Antibody variants against a phosphate ABC transporter permease

The target is a phosphate ABC transporter permease from Gammaproteobacteria, possibly a single domain of it: MIRIEKELTIINKLGLHARAATELVKLATSFSADILVQKDGKSVSANSVLGLMMLEGSQNKQVKVVCEGDDAEAAMEAIEALFSARFNEDE

The starting antibody Fv, numbered sequentially along each chain, is: VH: QVQLVQSGAEVKKPGASVKVSCKGSGYDFSEGSIHWVRQAPGQRLEWIGEILLAHRIKKYNQKFKGRVTLTVDISASTAYMELSSLRSEDTAVYYCARALRTPDFNGVDIWGQGTLVTVSS VL: DVVMTQSPLSLPVTPGEPASISCRSSQSLLTTLGTNRLNWYLQKPGQSPQLLIYGASNRYSGVPDRFSGSGSGTDFTLKISRVEAEDVGVYYCMQQYDTPVTFGQGTKVEIK

The two are predicted to dock like this:
Amino acid sequence: MIRIEKELTIINKLGLHARAATELVKLATSFSADILVQKDGKSVSANSVLGLMMLEGSQNKQVKVVCEGDDAEAAMEAIEALFSARFNEDE
Amino acid sequence: QVQLVQSGAEVKKPGASVKVSCKGSGYDFSEGSIHWVRQAPGQRLEWIGEILLAHRIKKYNQKFKGRVTLTVDISASTAYMELSSLRSEDTAVYYCARALRTPDFNGVDIWGQGTLVTVSS
Amino acid sequence: DVVMTQSPLSLPVTPGEPASISCRSSQSLLTTLGTNRLNWYLQKPGQSPQLLIYGASNRYSGVPDRFSGSGSGTDFTLKISRVEAEDVGVYYCMQQYDTPVTFGQGTKVEIK
């Protein structure tokens, strides 16, 4: 069992709005690892669009991503790439 | 309806290889993963490996190291398990099984019908 | 490897009676995220395994509510509140905490 934690910065203009949260859920659920996203004392599963939106993650805010499972390294790498790509948004 | 349909029974001699196919239908085959599990007569279920379909990440039981290859053809919605250097103790029913994660579910839920592989001289 | 130990290995029951099956793992299956990586399956005679319970306690879609799972860490229980004839078969617990994935020996439930 592998556990990896990283703080990631939300850099897309609209933040963790519905479309961005949906992208994250789709990516996160493609791995076998358990994945949590944490902000301001709240902790939500990355399998819930509504949960992610309730974090109120706006541009330039940080969230803590926790991946736990045999593929946690691959999951974290993919999630980092998604954040860096602005959730595939132009800005 | 969601299904996994496996290739038919095989009889092999020791030292040969076998390749079992597992065709999925009724869902997006690129989602989730496929596990391979076998059950020798009178024995418990034994995990062989897993392939995560979207990422082609493969995990193998080290017991089978060097003898098992897991592959997938997404366009054909088919996963394959090849076991080489067969021995008589490889005689078993081989299953493929789907694993998915959704907001309401995380686990291995749909199993193929099984493929009997008999290894005898 | 994580060793999964079931008891009993054979469980004859009278229809309408409850049944209880124990599964013990050689290490905790509870992740630091609060999930137990433990599933229960039924393999009816001549069939593939079918999922009953995932995450130790969550009933899979379409599974009757007479089936329930409980436990955490190393000790897990599957209960059938009133056994029916279609419940006969071999029950397996499976851990998905560490590679390789491992199963218990099976518990054969049969009508006496």

Every structure and outcome here reflects a computed picture of the interface, with nothing measured in a laboratory.

Q: VL T32, in CDR-L1, rests against target R3 and E68 and hydrogen-bonds to E68. What does VL T32N do?

A: It is predicted to diminish binding sharply, so the starting design remains the baseline. No reliable model of the complex emerges. Asparagine can still form hydrogen bonds, so threonine's branched shape and methyl group may be what is missed.

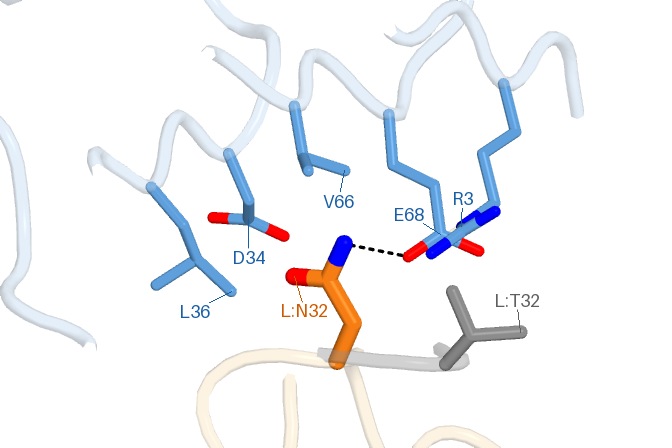
VL T32N is shown with the old side chain gray, the new one orange, and target residues, including R3 and E68, blue. The close-ups each come from a single predicted structure, whose polar contacts are dashed; only those that persist from model to model count as bonds in the text.

Q: VH H55 touches target S30 and F31, hydrogen-bonding to S30, while VL Y97 lies against target M1. How do VH H55Y and VL Y97F fare together?

A: The variant scores about level with the baseline, and neither replacement is kept. VH Y55 meets target L27 and S30 without the hydrogen bond, and VL F97 stays on M1. New packing may offset the lost contacts.

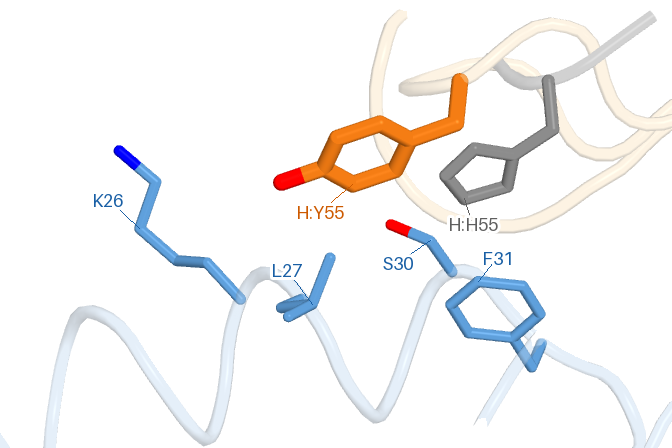
VH H55Y appears beside target L27, S30 and F31.

Q: VL T35 only grazes target D34. What follows from VL T35I?

A: Affinity is expected to fall, and the baseline stands. The variant cannot be placed confidently on the target, and so faint an original contact does not explain the loss.

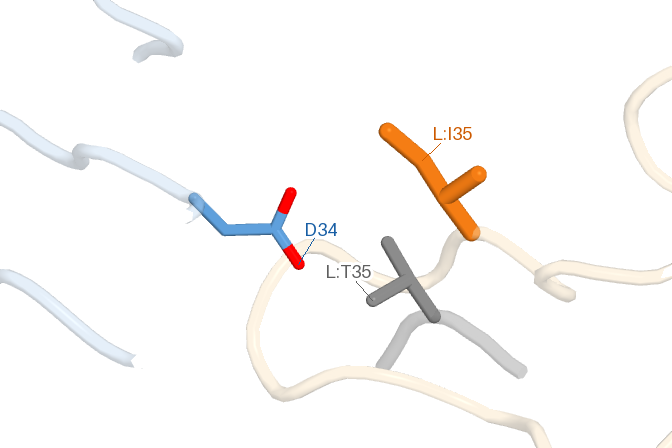
VL T35I is drawn with target D34.

Q: VH P103, in CDR-H3, leans on target loop residue N47, and VL T31 brushes target D34 and E68. What happens with VH P103E plus VL T31S?

A: The pair is predicted to boost binding greatly and becomes the baseline. VH E103 contacts target N47 and S48 and hydrogen-bonds to S48, while VL S31 only skims D34. Elsewhere, VH R101 gains a hydrogen bond to the target F31 backbone, and VL T32 trades some contact with target E68 for L36. A carboxylate reaching the polar loop plausibly helps, but neither replacement can be credited alone.

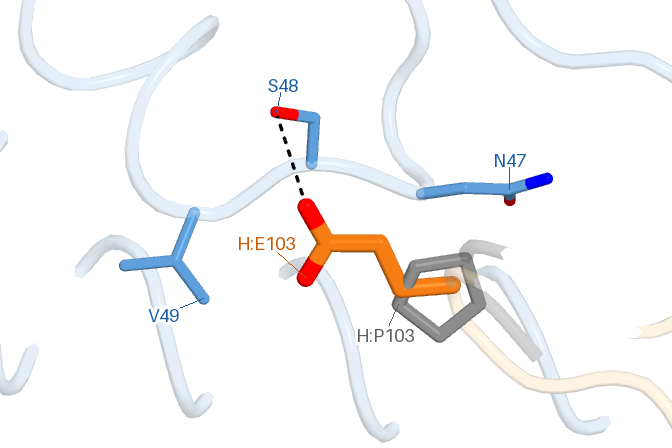
VH P103E is shown near target N47, S48 and V49.

Q: VH K59, in CDR-H2, hydrogen-bonds to target S32. Where does VH K59N land?

A: It scores below the baseline, so lysine stays. Asparagine loses that bond and makes only glancing contact with target D70, probably because it is too short to span the gap.

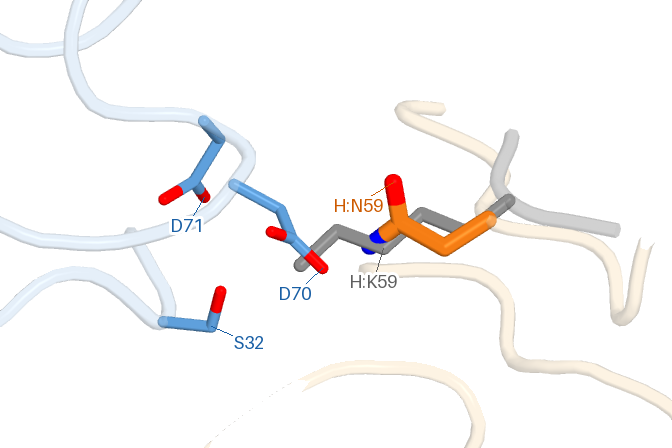
VH K59N appears with target S32, D70 and D71.

Q: VL L33 sits against target strand residues D34, L36 and S45. What is the effect of VL L33K?

A: This replacement is expected to reduce affinity severely and is dropped. No dependable bound structure results. Although target D34 offers an opposite charge, the site likely needs leucine's nonpolar bulk, and partly burying a lysine is costly.

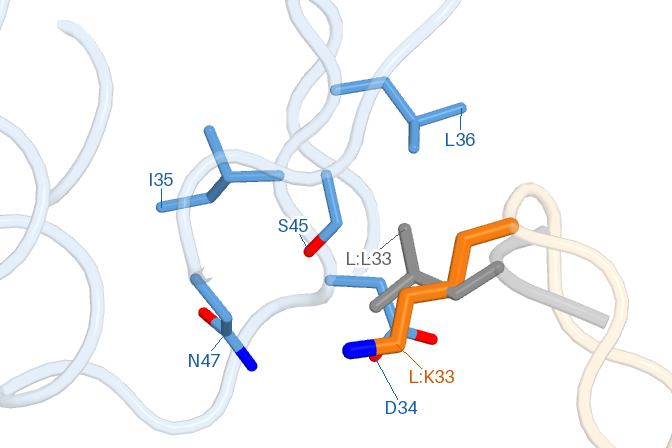
VL L33K is drawn among target D34, L36 and S45.

Q: In the current baseline, VL T32 touches target L36 and hydrogen-bonds to E68. What about VL T32I?

A: It is expected to enhance affinity and joins the baseline. Isoleucine gives up the hydrogen bond but fits against target D34, L36 and E68. Packing also appears from VH K59 and VL T99 to target D70, and from VL D98 to target M1. Isoleucine shares threonine's branching next to the backbone, which asparagine lacks, suggesting that shape and nonpolar surface matter most on these strands.

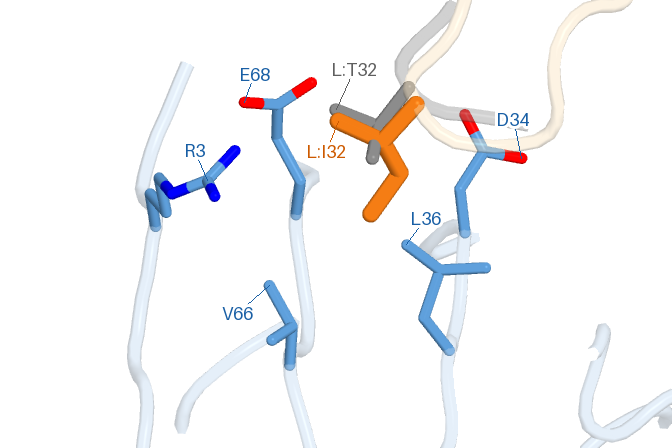
VL T32I is shown with target D34, L36, V66 and E68.

Q: VL R37 forms a salt bridge with target D34. How does VL R37K compare?

A: Predicted binding is essentially unchanged, and arginine is retained. Lysine makes the same bridge, so either positive group seems to serve.

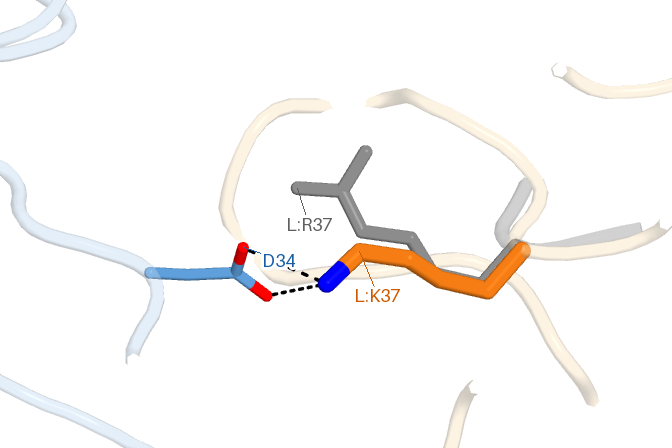
VL R37K appears beside target D34.

Q: VH A54 lies at the fringe of target S30. What comes of VH A54Q?

A: The variant scores on a par with the baseline and is set aside. Glutamine hardly meets S30 either, so its extra length apparently finds no use.

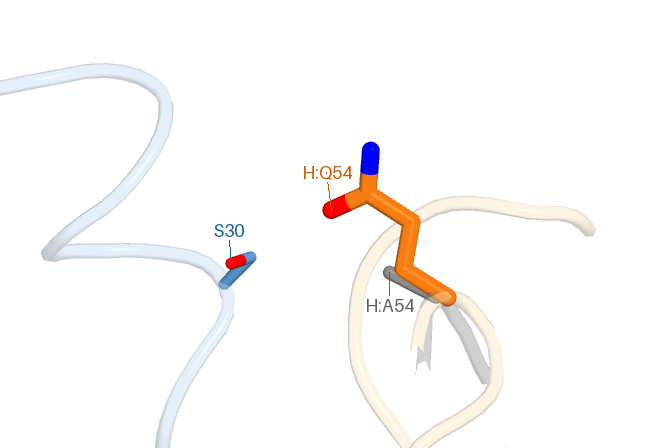
VH A54Q is drawn with target S30.

Q: VL Y97, in CDR-L3, contacts target M1. What does VL Y97F do alone?

A: Expected affinity holds steady, and tyrosine stays. Phenylalanine preserves the M1 contact, implying that the hydroxyl contributes little.

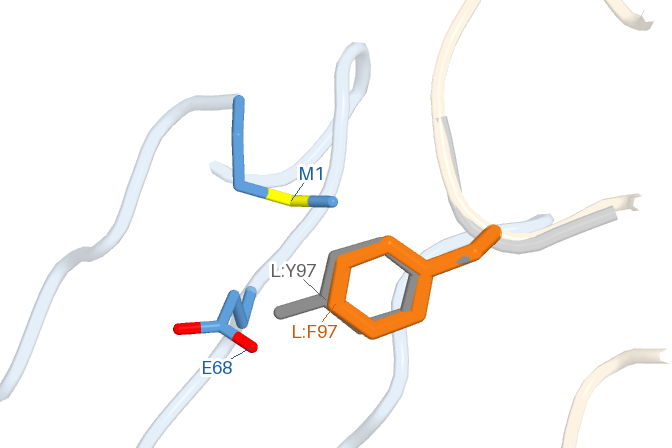
VL Y97F is shown near target M1 and E68.

Q: VH L52 presses against target F31. How does VH L52I fare?

A: It scores much like the baseline and is not adopted. The isomer touches target D71 instead of F31, perhaps an even exchange.

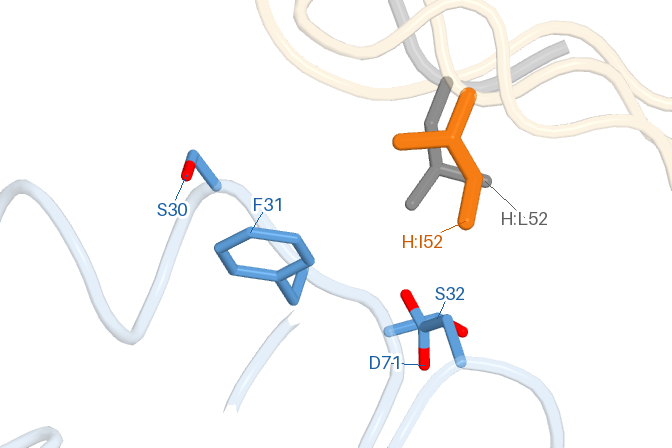
VH L52I appears with target F31 and D71.

Q: VL Y97 and D98 both touch target M1, and VL D98 sits near the like-charged target D70. What results from VL Y97I with VL D98I?

A: Binding is predicted to stay about the same, so neither is carried forward. Both isoleucines contact M1. Either the ring and the charge repulsion matter little, or the effects of removing them cancel.

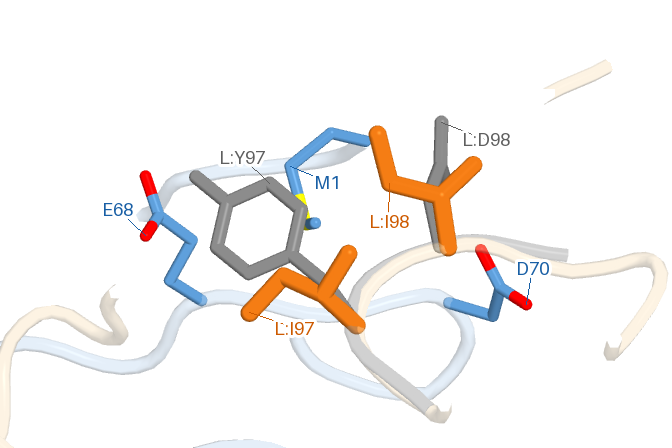
VL Y97I and D98I are drawn with target M1, E68 and D70.

Q: VH E103 lies along target N47 and S48. What happens with VH E103K?

A: The charge reversal is predicted to diminish binding, and glutamate remains. Lysine loses S48 and scarcely reaches N47. This loop may prefer a hydrogen-bond acceptor, which lysine's side chain cannot supply.

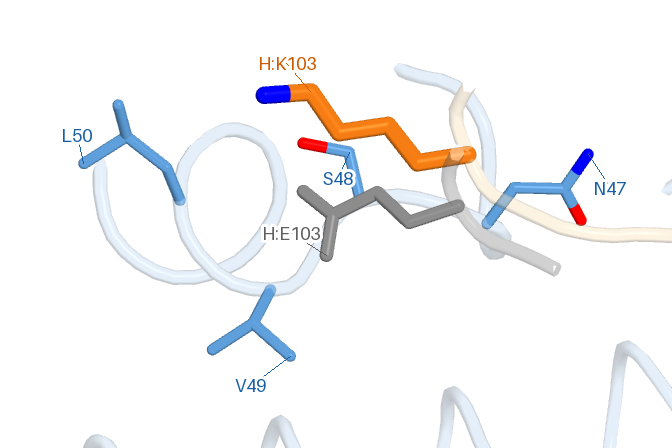
VH E103K is shown beside target N47, S48, V49 and L50.

Q: VH H55 contacts target S30 and F31, with a hydrogen bond to S30, and VL R37 pairs with target D34. What do VH H55I and VL R37Y do together?

A: The variant scores below the baseline and is discarded. VH I55 keeps the packing without the hydrogen bond, while VL Y37 exchanges the salt bridge for packing and a hydrogen bond with D34. VH I57, K59 and R101 also lose packing against target D71, D70 and S32, respectively. Losing the charge pair may hurt, but the two replacements cannot be separated.

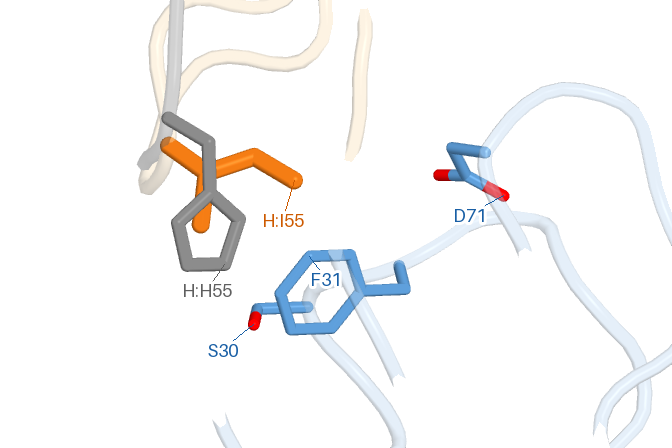
VH H55I appears with target S30, F31 and D71.

Q: VH R101, in CDR-H3, touches target T29 and S32, hydrogen-bonds to the backbone of S32 and A33, and forms a salt bridge with D34. What does VH R101F do?

A: It is predicted to boost binding and enters the baseline. The ring settles against target T29, F31 and S32, and VH L52 gains contact with target D71. Arginine's polar bonds may do little more than repay the cost of shedding water, whereas phenylalanine buries nonpolar surface where the target helix gives way to a loop.

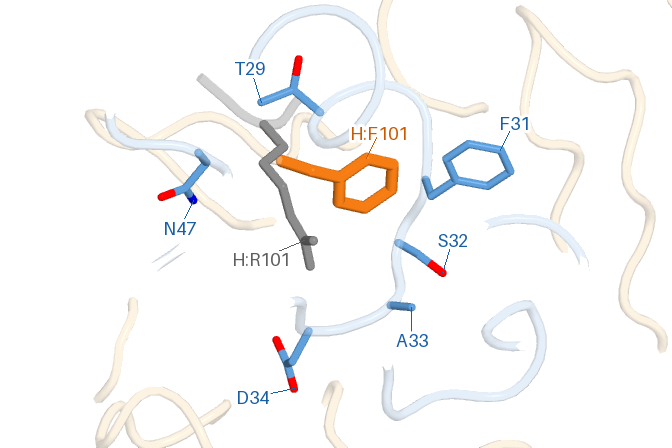
VH R101F is drawn among target T29, F31, S32 and D34.

The best design overall carries VH R101F and P103E with VL T31S and T32I. It scores far above the start, and its interface is modelled with confidence: VH: QVQLVQSGAEVKKPGASVKVSCKGSGYDFSEGSIHWVRQAPGQRLEWIGEILLAHRIKKYNQKFKGRVTLTVDISASTAYMELSSLRSEDTAVYYCARALFTEDFNGVDIWGQGTLVTVSS VL: DVVMTQSPLSLPVTPGEPASISCRSSQSLLSILGTNRLNWYLQKPGQSPQLLIYGASNRYSGVPDRFSGSGSGTDFTLKISRVEAEDVGVYYCMQQYDTPVTFGQGTKVEIK

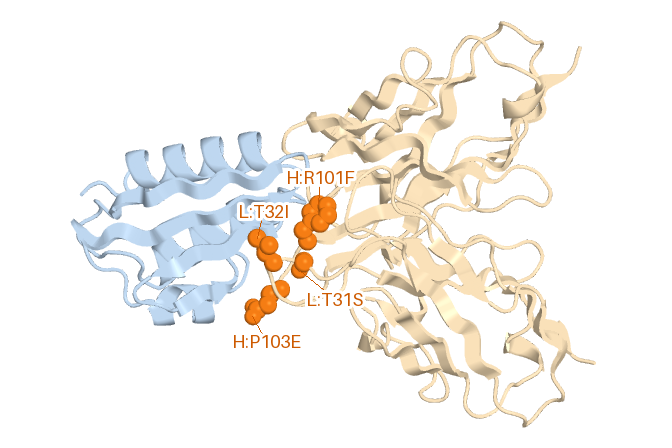
The whole final complex shows the target in pale blue, the binder in pale orange, and side chains that differ from the start as orange spheres.

The predictions favor nonpolar packing on two target patches. Around T29, F31 and S32, they prefer phenylalanine at VH 101, with VH L52, H55 and I57 also gathered on F31. On the strands bearing D34, L36 and E68, they prefer branched hydrophobic side chains, isoleucine at VL 32 and leucine at VL 33.

Around these patches, they favor polar side chains with reach: glutamate at VH 103 for target N47 and S48, lysine at VH 59 for target S32, and probably a positive charge at VL 37 for target D34. VH 52 and 54 and VL 97 and 98 tolerate the replacements tried. The predictions argue most strongly against asparagine at VL 32 and lysine at VL 33, and also against isoleucine at VL 35, asparagine at VH 59, lysine at VH 103, and VH H55I combined with VL R37Y.